Nanobody design against ribosomal protein bS20

The surface covered by this nanobody lay in the C-terminal half of small ribosomal subunit protein bS20 from a Clostridiales bacterium. It spanned parts of two helices, a short loop leading into one of them, and the end of the chain. All structures and outcomes described here were computational predictions, and none was tested by experiment.

Target sequence: MPNIVSAKKRVQVAKIKTLRNNMIRSSYKSAIRKFEEALLTKDLNLVETNFKNAISKIDKAKSKGVLKANTAARKKATLARKLNNNAK

Starting nanobody sequence: QVQLQESGGGLVQPGGSLRLSCAASGFTLTTGAMRWYRQAPGEEREFVAFIFLLTGRTNYADSVKGRFTISRDNGKNTLYLQMNSLKPEDTAVYFCVAALPGGGDSWGQGTQVTVSS

In silico complex, binder last:
């Protein structure tokens, strides 16, 4: 029965990794949404705070392999453009 | 309450340098944007530069890029504008502007910069 136990262990490990990756995706998507909502408030303090948090979550997703480097760079560039336009 | 006091303006020859200061009181500069604007006689206010206080991100008007540097002293609650290679076109009243928590802006009274031979 060793093969049955090993197969169940592999399924459990795969489930844990999938759950972690989904949490990382949810984290950066939520941070981006909060930043975009802050842009509507005209509160530059809230906007900058949420910008920094969104950048951090995107960078974490990149380092964990959830986002490719080019995708992470594009997402950050979009946020930076919105930040700069809002500050003027 | 929230107050901004500019200083460091004056008369300078073309090609000269000045460093403007903006001392903040009534709040601590930790997040949001600090900006410099300028206004020449008979003209509308013109954006010069900003700095985001938490991230350190900066931006400049095209007319001042490479000549002006915005910065902040963390220990003194003070914003700076280093102005190099000054031109007659830089003559204006310079205003410091702080983004307030919860929205809105606080403006200083301005400091005159005159660039003339």
């Amino acid at each position: 029965m060793p093969n049955i136990v090993s197969a169940k262990k592999r399924v459990q490990v795969a489930k844990i990794k999938t759950l972690r990756n989904n949490m990382i995706r949810s984290s950066y998507k939520s941070a981006i949404r909060k930043f975009e909502e802050a842009l509507l408030t005209k509160d530059l303090n809230l906007v900058e705070t949420n910008f920094k948090n969104a950048i951090s979550k995107i960078d974490k997703a990149k380092s964990k392999g959830v986002l490719k480097a080019n995708t992470a760079a594009r997402k950050k560039a979009t946020l930076a453009r919105k930040l700069n336009n809002n500050a003027k | 309450q929230v107050q901004l006091q500019e200083s460091g303006g004056g008369l300078v020859q073309p090609g000269g340098s000045l460093r403007l200061s903006c001392a903040a009181s009534g709040f601590t500069l930790t997040t949001g944007a600090m900006r410099w604007y300028r206004q020449a006689p008979g003209e509308e206010r013109e954006f010069v530069a900003f700095i985001f206080l938490l991230t350190g991100r900066t931006n400049y008007a095209d007319s001042v890029k490479g000549r002006f540097t915005i910065s902040r002293d963390n220990g003194k609650n003070t914003l700076y504008l280093q102005m190099n290679s000054l031109k007659p076109e830089d003559t204006a009243v310079y205003f410091c502007v702080a983004a307030l928590p919860g929205g809105g802006d606080s403006w200083g009274q301005g400091t005159q910069v005159t660039v003339s031979s």

Each mutant was built on the best design so far, called the parent, and compared with it. All edits were in the binder, whose residues are numbered sequentially along the chain and not by an antibody scheme. The starting design could not be placed on the target with confidence.

Mutant 1. Predicted affinity for the F50T mutant went down. The edit exchanged an aromatic ring in CDR2 for a small polar side chain. Neither parent nor mutant had a reliable binding mode, so no particular contact could account for the drop, although the loss of hydrophobic surface may have mattered. Phe50 stayed.

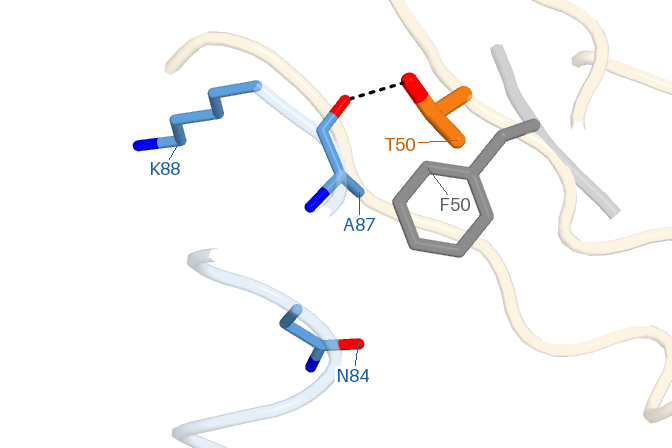
F50T near target Asn84, Ala87 and Lys88, with the old side chain gray, the new one orange and target residues blue, as in every close-up. These views use one predicted model apiece and draw its polar contacts as dashes; some don't hold up in repeat predictions, and the text doesn't count them.

Mutant 2. It seemed that L53V, when placed in the parent, was favorable to predicted binding. With the shorter, branched side chain in CDR2, the previously unplaced binder gained a defined position on the target. Val53 itself only grazed target Glu48, so any benefit was probably indirect, perhaps through the shape of the loop. This mutant became the parent.

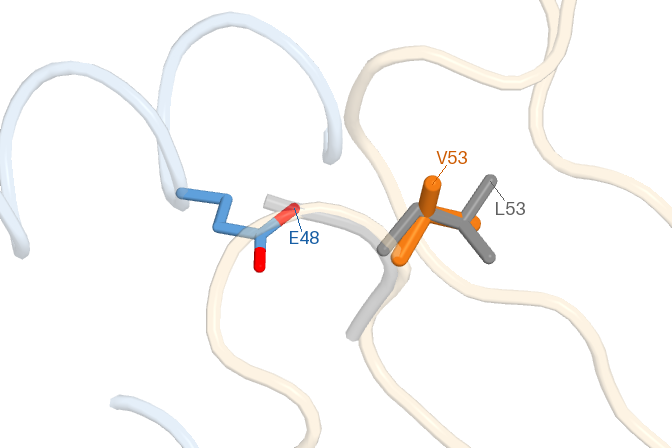
L53V beside target Glu48.

Mutant 3. Following N59G, the binder was predicted to bind more strongly. Asn59, in CDR2, had brushed target Asn84 and Lys88, whereas glycine made no persistent contact. Removing a polar group that approached the target without forming a hydrogen bond may have eased the fit, as may the added backbone freedom. The edit was carried forward.

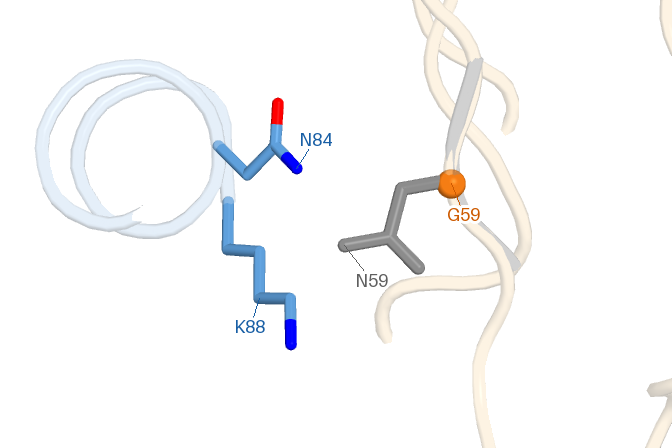
N59G with target Asn84 and Lys88.

Mutant 4. Predicted affinity fell with L54I. Like leucine, isoleucine at this CDR2 position lay against target Glu48 and Lys52 and made a backbone hydrogen bond to Glu48. The visible loss was in CDR3, where binder Gly102 gave up its backbone hydrogen bond to target Asp43. Branching closer to the backbone may have shifted how the binder sat. Leu54 was retained.

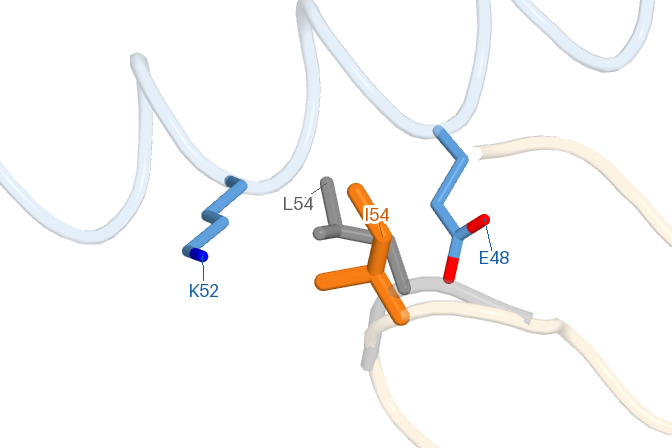
L54I against target Glu48 and Lys52.

Mutant 5. F52I + P101T appeared strongly unfavorable to modelled binding. In the parent, the CDR2 ring of Phe52 rested on target Glu48, Leu83 and Ala87, bridging the two helices, while Pro101 in CDR3 lightly touched Asp43 and Asn45. The mutant could no longer be positioned reliably. Losing the ring was the likelier cause, given its more substantial contacts, but neither edit was tested alone. Both were dropped.

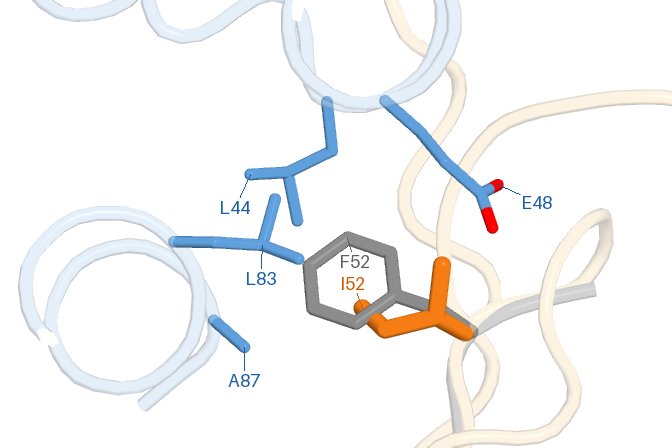
F52I, laid onto the parent's pose, with target Leu44, Glu48, Leu83 and Ala87.

Mutant 6. Following G32S + G103D, the binder was expected to bind far more weakly. Gly32 in CDR1 had hydrogen-bonded through its backbone to target Glu48, and Gly103 in CDR3 had skimmed Lys42 and Asp43. No dependable binding mode remained. A side chain at 32 could have crowded a close backbone approach, or the new aspartate could have been repelled by target Asp43. The parent was unchanged.

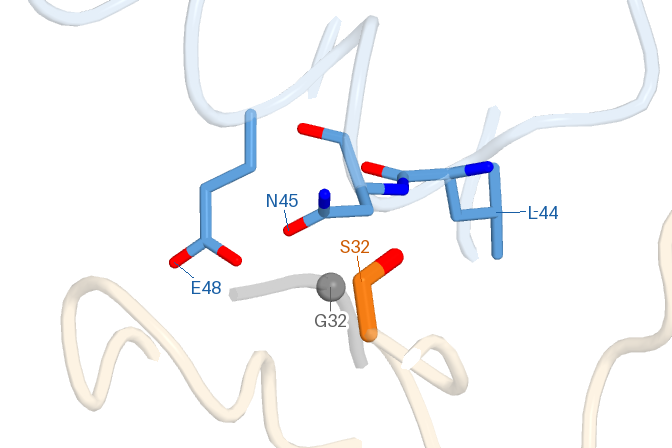
G32S near target Leu44, Asn45 and Glu48.

Mutant 7. Predicted affinity for G32L + F52N went down sharply. The binder lost its defined placement, which had included the backbone bond from Gly32 to target Glu48 and the packing of Phe52 across both helices. Leucine added bulk where there had been none, and asparagine offered a small polar group to the nonpolar Leu83 and Ala87 of the target. Either could have been enough, and neither was kept.

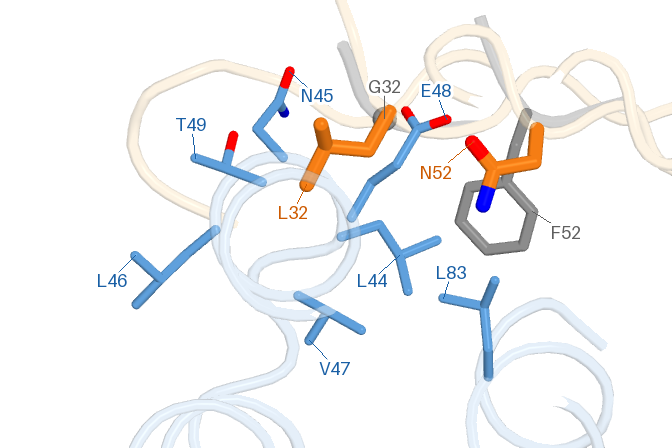
G32L + F52N, laid onto the parent's pose, with target Leu44 through Thr49 and Leu83.

Mutant 8. R35I, placed alone in the parent, seemed highly unfavorable to predicted binding. Arg35, at the end of CDR1, had reached out to hydrogen-bond with the backbone of target Ala87, and with isoleucine the binder's position became uncertain. Arginine plausibly suited this site because it is long and can donate hydrogen bonds to the exposed carbonyls at a helix's C-terminal end. Isoleucine offered neither feature, and Arg35 stayed.

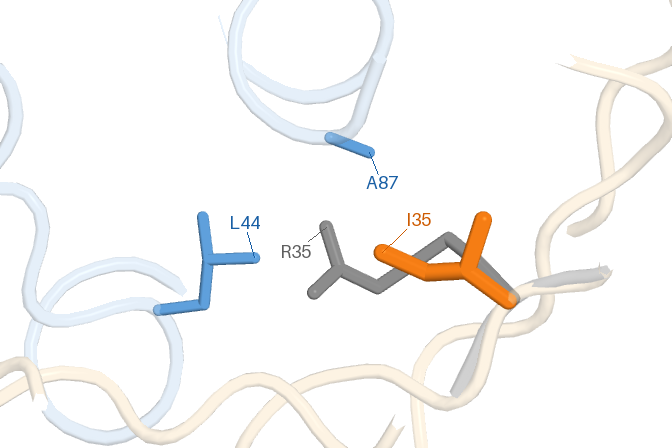
R35I, laid onto the parent's pose, with target Leu44 and Ala87.

Mutant 9. After G32I + R35P, modelled binding was much weaker. The edits altered the CDR1 residues that had bonded to target Glu48 and Ala87, respectively, and left no credible placement. Proline may also have disturbed the binder's own strand. Since replacing Arg35 had already been very costly by itself, this result said little about isoleucine at 32. Both edits were discarded.

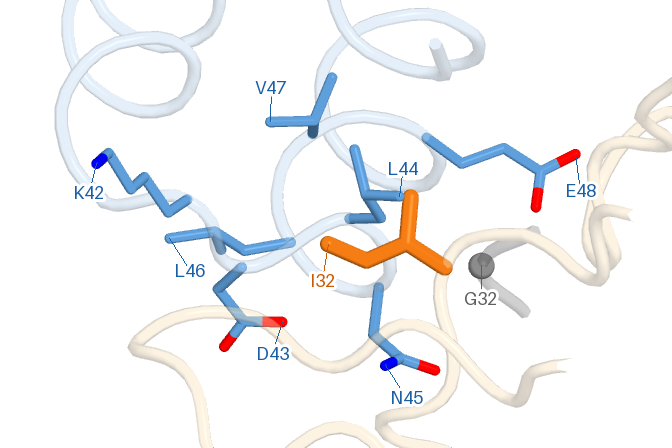
G32I, laid onto the parent's pose, with target Lys42 through Glu48.

Mutant 10. Predicted affinity for G56A + P101A stayed about the same. Ala56 in CDR2 grazed target Glu48 just as glycine had, and Ala101 in CDR3 kept the proline's light contact with Asp43 and Asn45. Both positions appeared peripheral enough to accept alanine, which was consistent with Phe52 having been the greater loss in mutant 5. The parent was retained.

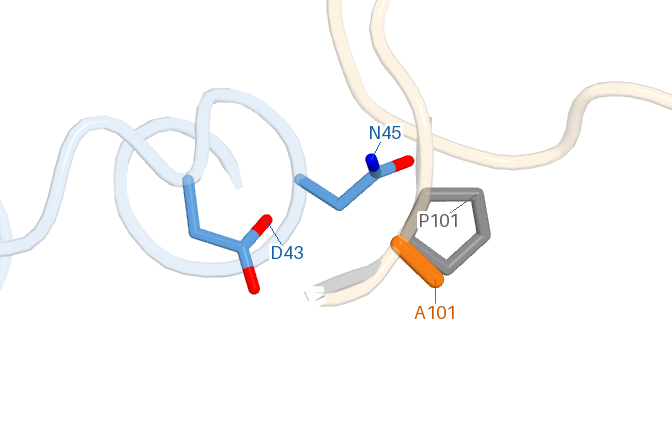
P101A beside target Asp43 and Asn45.

Mutant 11. It seemed that T31H + R57E was very unfavorable to computed binding. Thr31 in CDR1 had both packed against and hydrogen-bonded to target Asn45, and Arg57 in CDR2 had lain on Phe51. The mutant had no trustworthy binding mode. Histidine may have been too large for the threonine's site, while glutamate brought negative charge to a nonpolar patch near target Glu48. Their effects could not be separated, and neither was adopted.

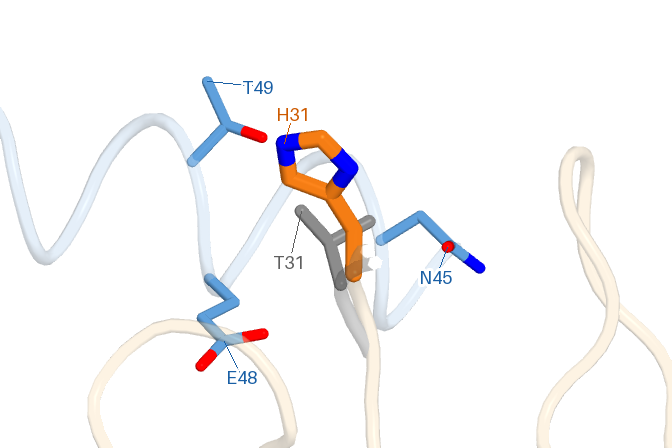
T31H with target Asn45, Glu48 and Thr49.

Mutant 12. Following T55V + R57M, the binder was predicted to bind more tightly. In CDR2, Val55 lost the threonine's side-chain hydrogen bond to target Glu48 but kept the backbone bond and the packing on Glu48 and Phe51. Met57 lay on Ala80, Leu83 and Asn84, whereas arginine had lain on Phe51. Better nonpolar coverage probably explained the gain, though neither edit could be credited alone. Binder Arg35 lost its bond to target Ala87, suggesting that this bond was not the whole of its value. The pair was carried forward.

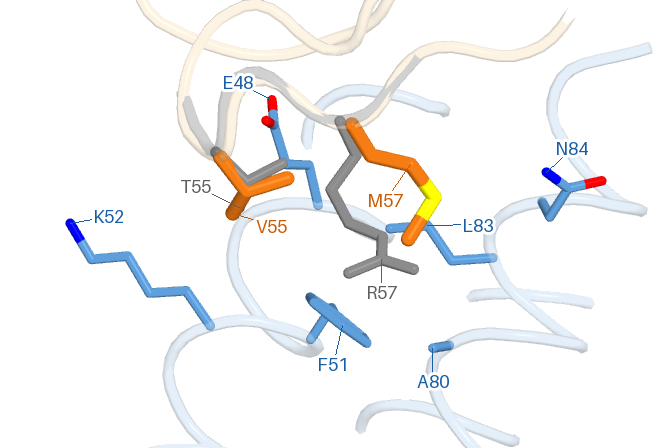
T55V + R57M among target Glu48, Phe51, Lys52, Ala80, Leu83 and Asn84.

Mutant 13. Predicted affinity dropped steeply for T31Y + V55A. Tyr31 only brushed target Asn45, losing the threonine's hydrogen bond and packing, while Ala55 kept the valine's contacts with less bulk. Binder Gly32 lost its bond to Glu48, and Leu54 came off Lys52. New packing of binder Ala33 on Leu44 and Met57 on Phe51 did not compensate. As in mutant 11, a ring at 31 may have fitted poorly, but the smaller residue at 55 could also have contributed. The parent stood.

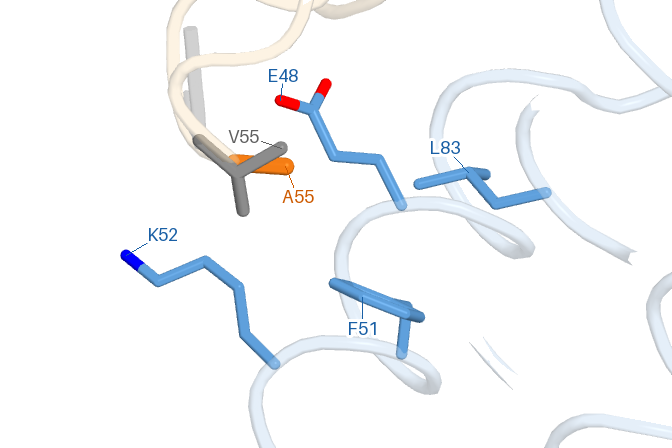
V55A with target Glu48, Phe51, Lys52 and Leu83.

Mutant 14. G32N + F52M appeared unfavorable to predicted binding. Met52 covered the same target residues as the parent's phenylalanine: Leu44, Glu48, Leu83 and Ala87. Asn32 traded the glycine's backbone bond to Glu48 for a hydrogen bond to Asn45, and binder Thr31 lost its hold on Asn45. Binder Ala33 gained packing on Leu44 and a backbone bond to Asn45, and Arg35 reached Ala87 again. The new contacts were apparently worth less than the original CDR1 arrangement, the aromatic ring, or both. Neither edit was kept.

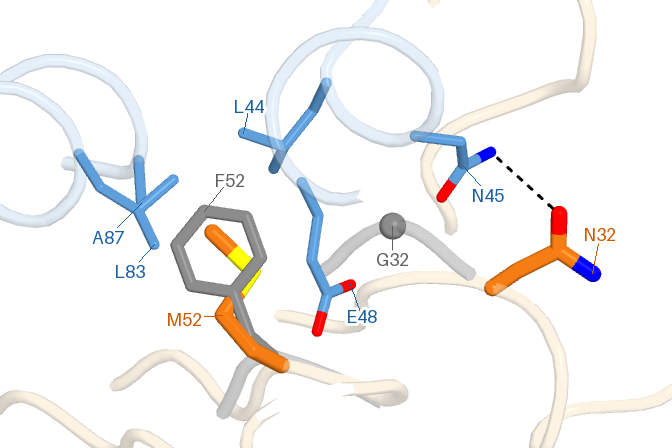
G32N + F52M with target Leu44, Asn45, Glu48, Leu83 and Ala87.

Mutant 15. With F50Y, the binder was expected to bind about as strongly as before. Phe50 had packed against target Asn84, Ala87 and Lys88. Tyrosine added a hydrogen bond to Asn84 and stayed on Asn84 and Ala87, but left Lys88. Nearby, binder Val55 picked up Lys52 while Met57 lost Ala80. These changes seemed to cancel. Read alongside F50T, the result suggested that the ring mattered more than a hydroxyl. Phe50 remained.

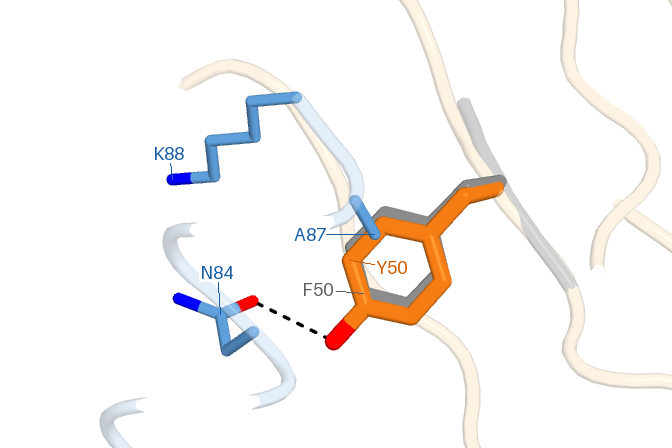
F50Y against target Asn84, Ala87 and Lys88.

Mutant 16. Predicted affinity for V53K + A99S went up. Lys53 merely grazed target Glu48, as valine had, so any help from its positive charge was probably at longer range. Ser99 in CDR3 still packed on Leu44 but lacked the alanine's backbone bond to Asn45. Binder Gly32 gained a backbone bond to Asn45, and Val55 gained packing on Lys52. A small resettling of the loops may have produced the improvement, which could not be assigned to either edit. This mutant became the parent.

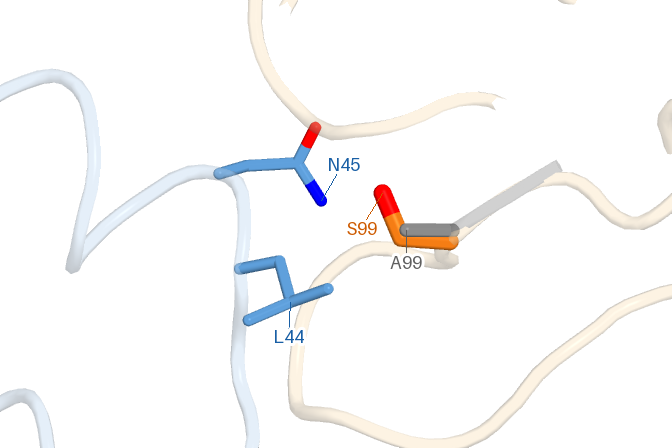
A99S beside target Leu44 and Asn45.

The best design overall was mutant 16, which differed from the start by L53K + T55V + R57M + N59G + A99S. Its predicted binding was far better than that of the starting design, and its interface was modelled with confidence.

Final nanobody sequence: QVQLQESGGGLVQPGGSLRLSCAASGFTLTTGAMRWYRQAPGEEREFVAFIFKLVGMTGYADSVKGRFTISRDNGKNTLYLQMNSLKPEDTAVYFCVASLPGGGDSWGQGTQVTVSS

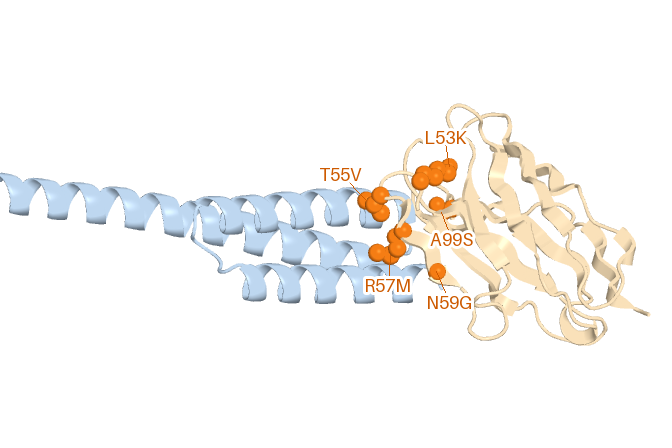
The whole final complex, with the target pale blue, the binder pale orange and side chains that differ from the start as orange spheres.

On the polar side of the site, the predictions favored a close backbone approach. Target Glu48 was bonded by the backbones of binder Gly32, Leu54 and Val55, target Asn45 by Thr31 and the backbones of Gly32 and Leu100, and target Asp43 by the backbone of Gly102. Small residues seemed to suit this region, notably threonine at 31, glycine at 32 and Ser99 against target Leu44.

Across the helices, the predictions favored hydrophobic side chains: phenylalanine at 52 over target Leu83 and Ala87, an aromatic ring at 50 against Asn84 and Ala87, leucine at 54 and valine at 55 along Glu48, Phe51 and Lys52, and methionine at 57 on Ala80, Leu83 and Asn84. At the target's C-terminus, binder Arg35 bonded to the Ala87 backbone and framework Phe47 rested on Lys88. Lightly engaged binder positions had more latitude, accepting valine or lysine at 53 and alanine at 56 and 101, while glycine was preferred to asparagine at 59.

The predictions argued most directly against threonine at 50, isoleucine at 54 and giving up Arg35. They also disfavored rings at 31, any tested side chain at 32, replacement of Phe52, and acidic residues at 57 or 103, although that evidence came only from paired edits.